The site on acyl-coenzyme A thioesterase 13 posed a mixed chemical problem. Its helices and loops placed nonpolar methionine, leucine and valine side chains among charged glutamates, lysines and an arginine, so a binder had to cover hydrophobic surface without leaving buried charges unpaired.

Target sequence: MTSMTQSLREVIKAMTKARNFERVLGKITLVSAAPGKVICEMKVEEEHTNAIGTLHGGLTATLVDNISTMALLCTERGAPGVSVDMNITYMSPAKLGEDIVITAHVLKQGKTLAFTSVDLTNKATGKLIAQGRHTKHLGN

Starting antibody Fv: VH: EVTLKESGPALVKPTQTLTLTCTFSGFSGLKAYYALGWIRQPPGKALEWLANIEGDDKKRYNPSLKNRLTISKDTSKNQVVLTMTNMDPVDTATYYCARFFLGAVDVWGQGTMVTVSS VL: DIQMTQSPSSLSASVGDRVTITCLASEDIYDNLAWYQQKPGKAPKLLIYAADILSSGVPSRFSGSGSGTDYTLTISSLQPEDFATYYCQQTDSYPYTFGGGTKVEIK

Modelled complex:
């Protein structure tokens, strides 16, 4: 386990104490972290579901936003930045009790903009649940 | 493994400016989650926070000392520098370089004792 | 500025005793509180952050509790190596401020 992976685990552990919206991610676990790549897992629990018992589409968007940002922050020049654009394609449901894998990549990082992707997949089957693109302005 | 090491003079005369350098290593990204800064401890007394430079390079100073403190970071040398003007014998203390995570200090330097006397 | 009042300033206890140290903040700090152990001649060591999260490598006999303005560090069974001075720190807002310390002496 790398020093970066352990440090990011502490960040995620602190999310359980968050007073803001990020608390909804308090049950993710970190699989690995490297510059520009972060892999997390989460079991879909009742608190994560919409009215019909599948992963809430808003929570999917929150995962895309946060996990892509973590991947960016793992880069040497990474900064939290602000979102410019986020596009999410929902392809299949994730049901209550299923484990999902969230894989984030920094596709390109310039001085002003960072371009990222996030895939949500079913852990057991590998089937694609959703795919996101997230562009961030790195700030000046 | 993250390390912090302070360097600077052990003895400073009253009215002089203290410059302390902290050399840091072992950081592997995640800089936005961490701040680097300085804390001092007079002999036998409690800890006092002095200054931070945050992951986004925003600088924060203890307002009781704000006119005397300057903090800067040189990422090419992996250094954080504290400058404290108009030193006085009451400023005699051990000065620690520190890494802050969510405001708590998760990595401390070994500390450097600075004595201010004629 | 948030003042941190730590009590007691010192205590004597025997090995195996349960030791409780308290820290009062002058205003709500929303569990943003850290505890440190410092042995003579050494830098402090982080024990607990966010009021109750145990730092990596810290023995499980240490625990933190509390909320609002009232926080507690507990050592469930004091060991000889726990002979030290303990400090709390609010981590809620600048300027970060520390308690005055509690010196724990082994009887």
């Amino acid at each position: 386990m790398t020093s970066m992976t352990q440090s990011l685990r502490e960040v995620i552990k602190a999310m359980t104490k968050a007073r803001n919206f990020e608390r909804v991610l308090g049950k993710i676990t970190l699989v690995s972290a490297a510059p520009g790549k972060v892999i997390c897992e989460m079991k879909v629990e009742e608190e994560h579901t919409n009215a019909i018992g599948t992963l809430h589409g808003g929570l999917t968007a929150t995962l895309v936003d946060n996990i892509s940002t973590m991947a960016l922050l793992c880069t040497e020049r990474g900064a939290p930045g602000v979102s410019v654009d986020m596009n999410i394609t929902y392809m299949s449901p994730a049901k209550l009790g299923e484990d999902i894998v969230i894989t984030a990549h920094v596709l390109k990082q310039g001085k002003t903009l960072a371009f990222t992707s996030v895939d949500l997949t079913n852990k057991a089957t590998g089937k694609l649940i959703a795919q996101g693109r997230h562009t961030k302005h790195l700030g000046n | 493994e993250v390390t912090l090491k302070e360097s600077g003079p052990a003895l400073v005369k009253p009215t002089q400016t203290l410059t302390l350098t902290c050399t840091f290593s072992g950081f592997s990204g995640l800089k936005a989650y961490y701040a680097l800064g300085w804390i001092r401890q007079p002999p036998g007394k409690a800890l006092e926070w002095l200054a931070n430079i945050e992951g986004d390079d925003k600088k924060r100073y203890n307002p009781s000392l704000k006119n005397r403190l300057t903090i800067s970071k040189d990422t090419s040398k992996n250094q954080v520098v504290l400058t404290m003007t108009n030193m006085d014998p009451v400023d005699t203390a051990t000065y620690y370089c520190a890494r802050f995570f969510l405001g708590a200090v998760d990595v401390w330097g070994q500390g450097t004792m600075v004595t201010v006397s004629s | 500025d948030i003042q941190m009042t730590q009590s007691p300033s010192s205590l004597s206890a025997s090995v195996g005793d349960r030791v409780t140290i308290t820290c009062l903040a002058s205003e709500d700090i929303y569990d943003n509180l850290a505890w440190y152990q410092q042995k003579p001649g050494k830098a402090p060591k982080l024990l607990i952050y966010a009021a109750d999260i145990l730092s990596s490598g810290v023995p499980s006999r240490f625990s933190g509790s509390g909320s609002g303005t009232d926080y507690t560090l507990t050592i469930s069974s004091l060991q000889p190596e726990d002979f030290a001075t303990y400090y709390c720190q609010q981590t809620d807002s600048y300027p970060y401020t520390f308690g005055g310390g509690t010196k724990v002496e082994i009887k």

Residues were numbered sequentially along each chain, not by an antibody convention. All structures and binding outcomes were computed, and none was measured.

## Candidate 1

Heavy-chain F101→V was predicted to weaken binding relative to the starting design, the initial parent. In CDR-H3, the phenylalanine had rested against target E10 and V11. The variant could not be placed reliably, but valine was probably too short to cover that surface.

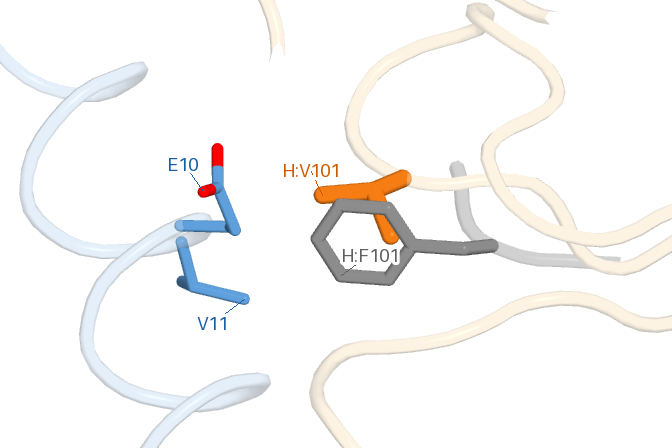
Heavy-chain F101→V is shown beside target E10 and V11, with the old side chain gray, the new one orange and target residues blue. The close-ups each come from a single predicted structure, whose polar contacts are dashed; the description keeps to bonds found in a majority of the models.

## Candidate 2

With heavy-chain S28→N and F101→Y, predicted binding was weaker. S28, in CDR-H1, had only grazed target S3 and M4, whereas F101 lay against the helix. An added hydroxyl may have fitted poorly there, but no dependable structure emerged and the two effects could not be separated.

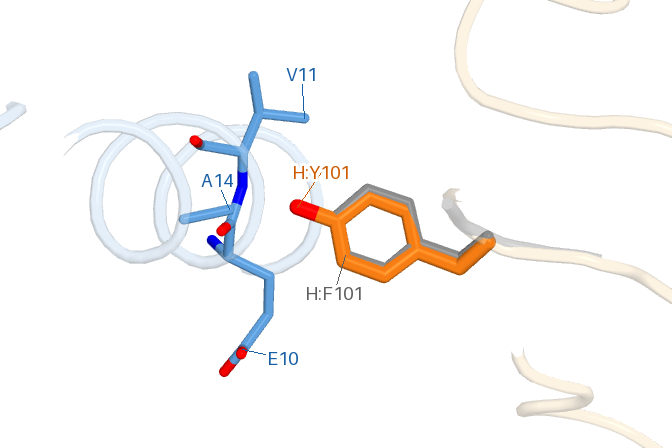
Heavy-chain F101→Y is overlaid on the parent's pose near target E10, V11 and A14.

## Candidate 3

Heavy-chain F101→D was expected to reduce affinity sharply. Its geometry was uncertain, but aspartate would plausibly uncover target V11 while bringing a negative charge next to target E10. The parent kept its phenylalanine.

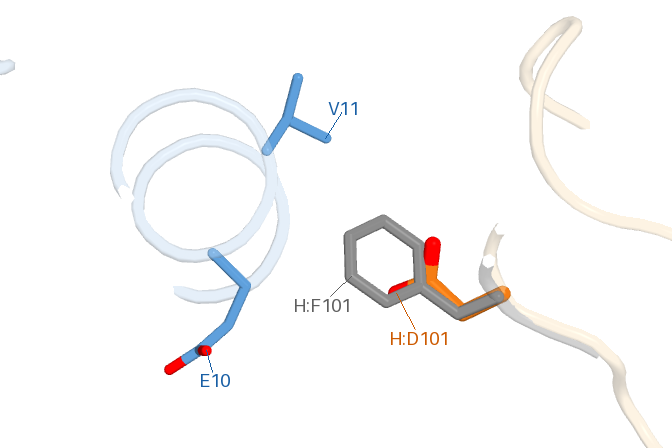
Heavy-chain F101→D is overlaid on the parent's pose beside target E10 and V11.

## Candidate 4

Heavy-chain G55→Y was expected to enhance affinity greatly. The CDR-H2 glycine had made no lasting contact, while tyrosine reached target P80. Aromatic rings sit favorably against proline, which probably accounted for the gain. This candidate became the parent.

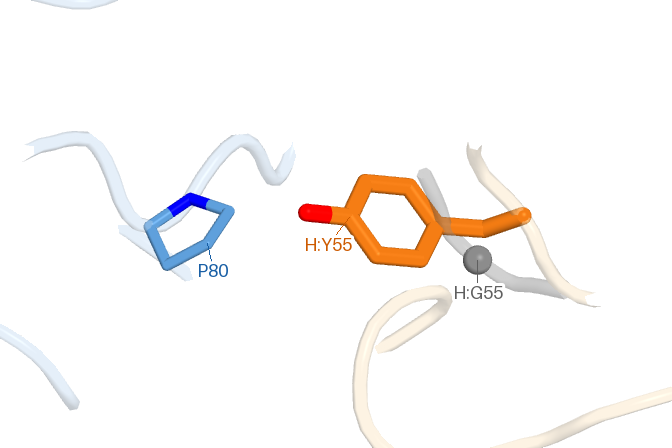
Heavy-chain G55→Y is shown with target P80.

## Candidate 5

Heavy-chain Y33→V with light-chain Y30→Q made the modelled interaction much weaker. Y33 had covered target L8, V11 and L73 from CDR-H1, and Y30 had leaned on target R19 from CDR-L1. Losing either ring could have been costly, and the variant gave no reliable structure to distinguish them.

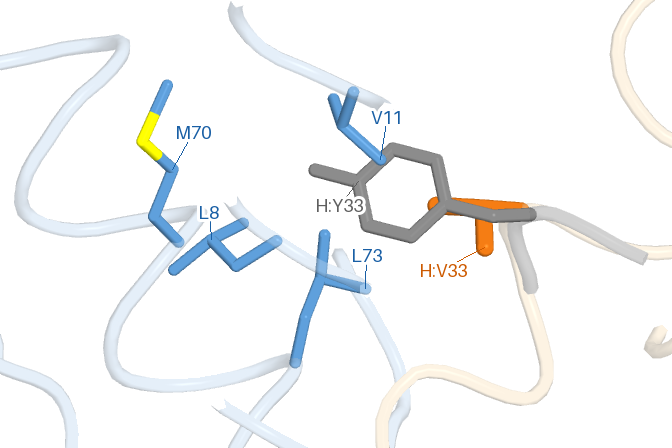
Heavy-chain Y33→V is shown among target L8, V11, M70 and L73.

## Candidate 6

Heavy-chain G29→Y was predicted to stabilize the complex. The CDR-H1 glycine had only skimmed target M4 and L73, whereas tyrosine nestled against M4, P35, C74, T75 and E76. Heavy-chain A32 also gained contact with target L73. The added packing apparently outweighed the loss of a hydrogen bond from heavy-chain S28 to target S3 and of contact between heavy-chain Y33 and target L8. The substitution was carried forward.

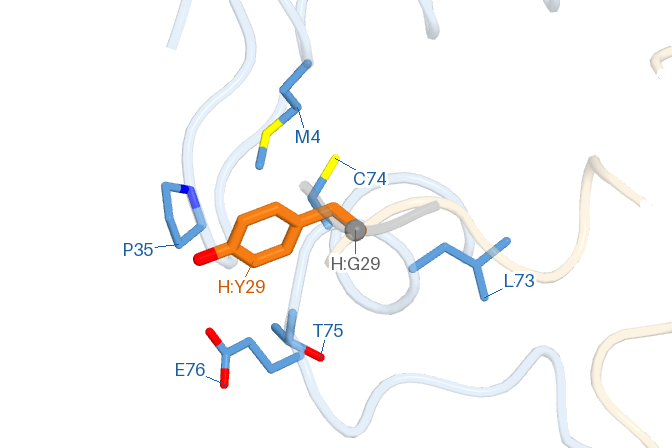
Heavy-chain G29→Y is shown with target M4, P35 and L73 through E76.

## Candidate 7

Light-chain D52→Q was predicted to destabilize the complex. Glutamine still touched target K17 from CDR-L2, but the aspartate's salt bridge was gone, suggesting that charge mattered here beyond simple contact.

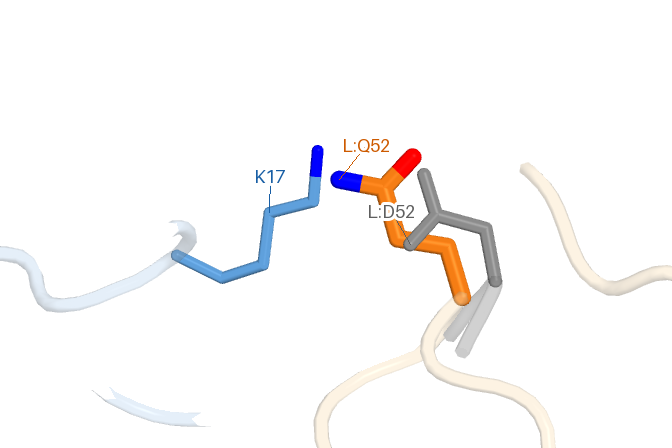
Light-chain D52→Q is shown beside target K17.

## Candidate 8

Heavy-chain L102→F left predicted binding essentially unchanged. The CDR-H3 ring made fuller contact with target A14 than leucine had, and light-chain Y49 also reached A14. These gains may have been offset as heavy-chain L30 lost contact with target M4 and heavy-chain Y34 lost its hydrogen bond to target S7. The parent was retained.

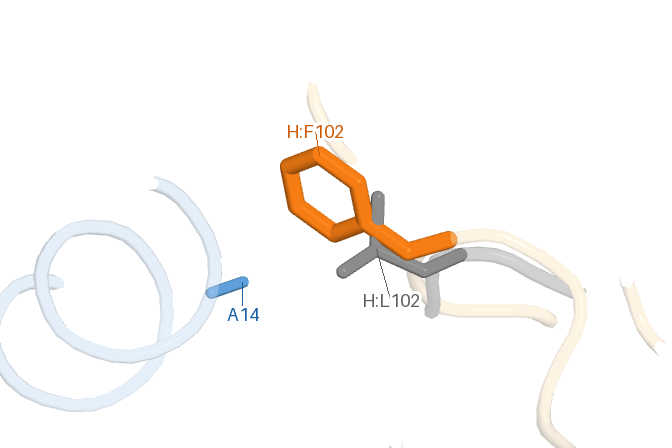
Heavy-chain L102→F is shown beside target A14.

## Candidate 9

After heavy-chain Y29→H, the modelled interaction became much weaker. Tyrosine had spanned target M4, P35 and C74 through E76. The smaller, more polar histidine probably filled that space poorly, although its position could not be established.

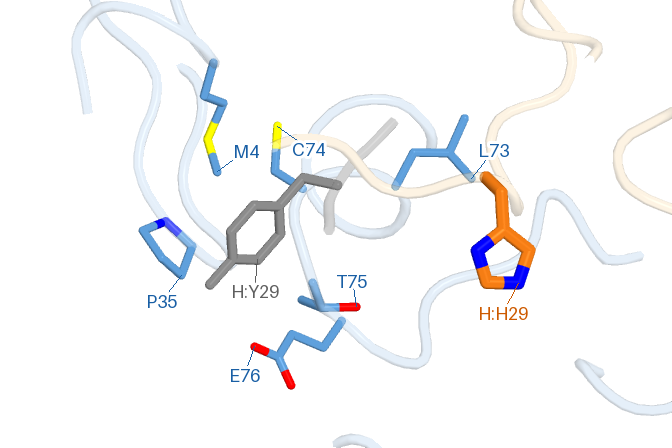
Heavy-chain Y29→H is overlaid on the parent's pose near target M4, P35 and L73 through E76.

## Candidate 10

Together, heavy-chain L102→Y and light-chain S55→F were predicted to strengthen binding. Y102 settled against target A14, and F55 in CDR-L2 lay against target E10, where serine had made no persistent contact. Elsewhere in the light chain, Y49 gained contact with target A14, A50 a backbone hydrogen bond to target K17, and S56 a hydrogen bond to target E10. The rings may have seated the antibody more closely along the helix, though this comparison credited neither alone. Both entered the parent.

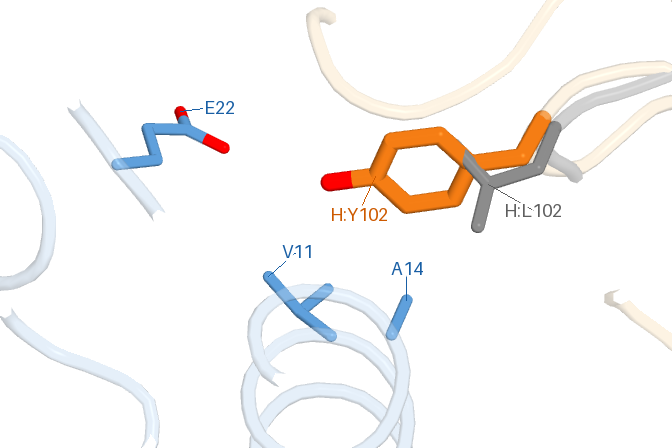
Heavy-chain L102→Y is shown with target V11, A14 and E22.

## Candidate 11

Light-chain D31→P had little effect on expected affinity. The CDR-L1 proline kept contact with target K17 but gave up the salt bridge. Light-chain D92 also lost its salt bridge to target R19, and light-chain S56 switched its hydrogen bond from target E10 to Q6. The contacts did not explain why these losses were tolerated, and proline was not adopted.

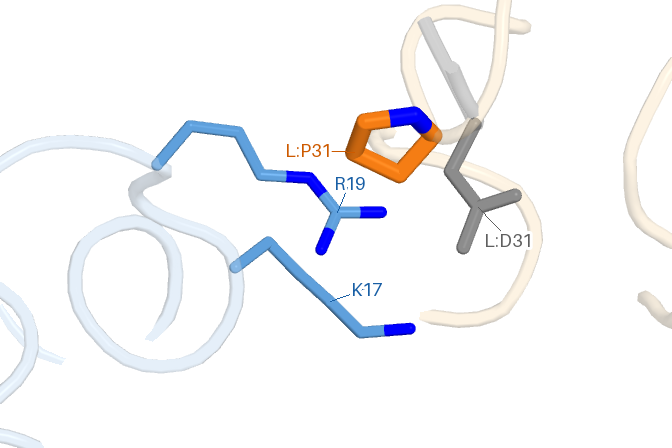
Light-chain D31→P is shown near target K17 and R19.

## Candidate 12

Heavy-chain Y33→R with light-chain I53→V was predicted to destabilize the complex severely. The antibody shifted, and arginine hydrogen-bonded to the backbone of target L73 and T75 in place of tyrosine's packing against V11 and L73. Light-chain residue 53 moved from target K13 and K17 to K37. Heavy-chain L30 lost target M4 and C74, and heavy-chain A32 lost L73. A charge on this nonpolar patch was a plausible cause, but valine could have contributed.

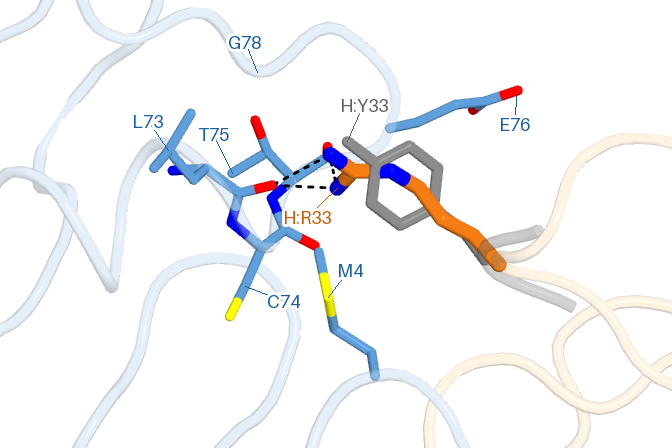
Heavy-chain Y33→R is shown near target M4, L73 through E76 and G78, with the parent overlaid on the new pose.

## Candidate 13

With light-chain F55→Y, the modelled interaction stayed about as strong. Both rings rested on target E10, so the hydroxyl appeared to add little. Phenylalanine remained in the parent.

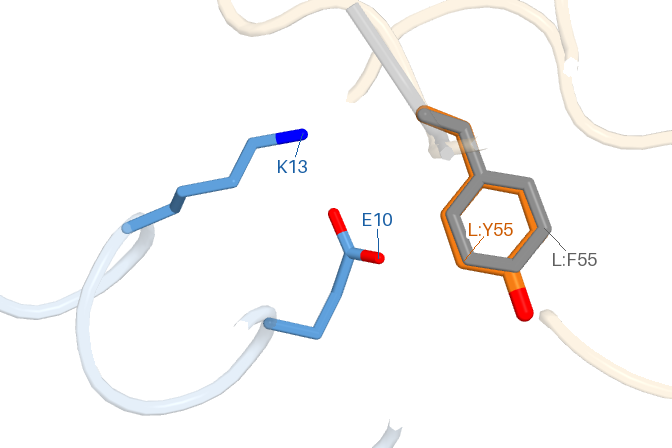
Light-chain F55→Y is shown beside target E10 and K13.

## Candidate 14

Heavy-chain Y102→F made no appreciable difference to predicted binding. Contact with target A14 persisted, although heavy-chain L30 lost target M4. This hydroxyl also seemed dispensable, and the parent stayed as it was.

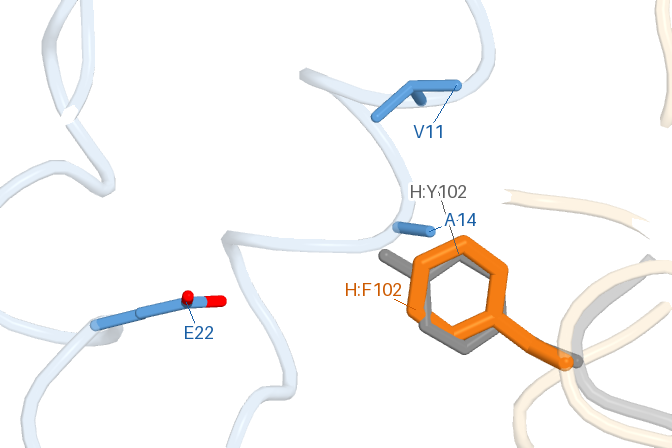
Heavy-chain Y102→F is shown with target V11, A14 and E22.

## Candidate 15

Heavy-chain Y34→N was expected to reduce affinity greatly. In the parent, this CDR-H1 tyrosine only brushed target S7, and asparagine made no stable contact. Heavy-chain L30 lost target M4 and C74, while heavy-chain Y102 gained a hydrogen bond to target E22. So little direct contact could hardly explain the drop, which suggested that Y34 supported the shape of its loop.

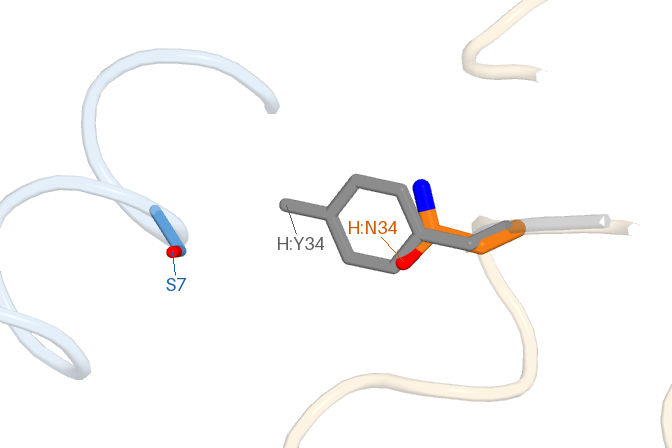
Heavy-chain Y34→N is shown near target S7.

## Candidate 16

Heavy-chain S28→R and Y33→I together left the predicted stability of the complex about the same. Arginine formed a salt bridge with target E76, which serine had scarcely reached, while isoleucine kept only marginal contact with target V11 and L73. Light-chain S56 gained contact with target Q6, but heavy-chain A32 lost target L73, and both heavy-chain F101 and light-chain Y49 lost target A14. The salt bridge may have compensated for poorer packing. Neither substitution was kept.

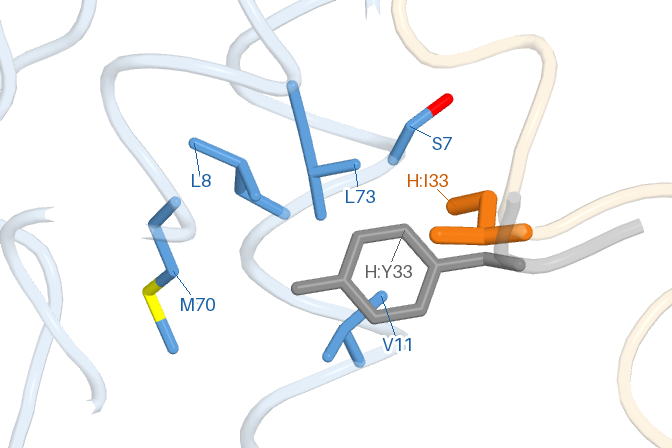
Heavy-chain Y33→I is shown among target S7, L8, V11, M70 and L73.

## Candidate 17

Light-chain F55→Q was predicted to weaken binding. Glutamine made only glancing contact with target E10. Light-chain Y49 lost its packing against E10 and its hydrogen bond to that residue's backbone, and light-chain A50 lost its backbone hydrogen bond to target K17. Since tyrosine had been tolerated here, an aromatic ring probably helped hold these neighbors in place.

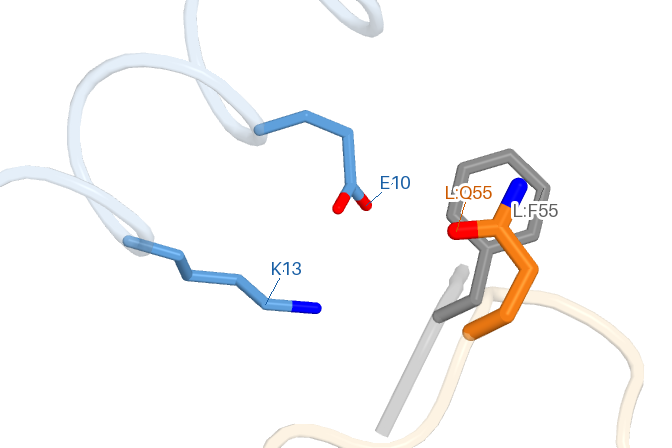
Light-chain F55→Q is shown beside target E10 and K13.

## The highest-ranked design

Candidate 10 remained the best design, with predicted binding far stronger than that of the starting antibody. It carried heavy-chain G29→Y, G55→Y and L102→Y, together with light-chain S55→F.

Final sequence: VH: EVTLKESGPALVKPTQTLTLTCTFSGFSYLKAYYALGWIRQPPGKALEWLANIEYDDKKRYNPSLKNRLTISKDTSKNQVVLTMTNMDPVDTATYYCARFFYGAVDVWGQGTMVTVSS VL: DIQMTQSPSSLSASVGDRVTITCLASEDIYDNLAWYQQKPGKAPKLLIYAADILFSGVPSRFSGSGSGTDYTLTISSLQPEDFATYYCQQTDSYPYTFGGGTKVEIK

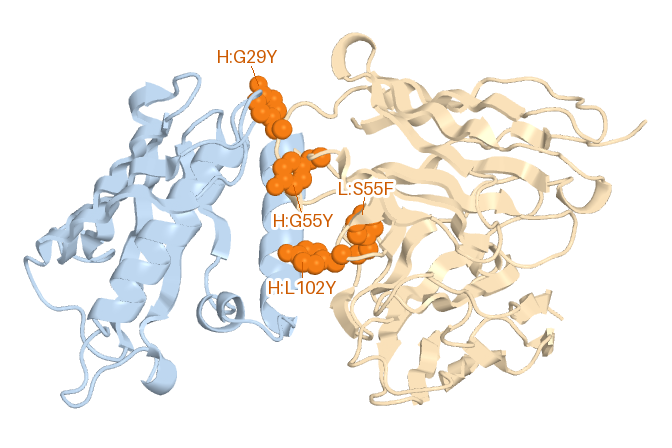
The final complex is shown with the target pale blue, the binder pale orange and the side chains that differ from the start as orange spheres.

## What the predictions favored

On the heavy chain, the predictions favored large aromatic side chains: Y29 between target M4, P35 and C74 through E76, Y55 on target P80, and F101 across target E10, V11 and A14. Heavy-chain L30 and Y33 covered the nonpolar patch around target L73, although L30 was never varied and Y33 was changed only in pairs. Heavy-chain Y34 appeared important despite its slight contact.

On the light chain, they favored a negative charge at position 52 facing target K17 and an aromatic ring at 55 against target E10. Phenylalanine and tyrosine served about equally there and at heavy-chain 102, and the salt bridge from light-chain D31 seemed optional.

The predictions argued against valine or especially aspartate at heavy-chain 101, smaller polar replacements for heavy-chain Y29 and Y34 or light-chain F55, and loss of the charge on light-chain D52. With less certainty, because each came with a second substitution, they also disfavored tyrosine at heavy-chain 101 and valine or arginine at heavy-chain 33.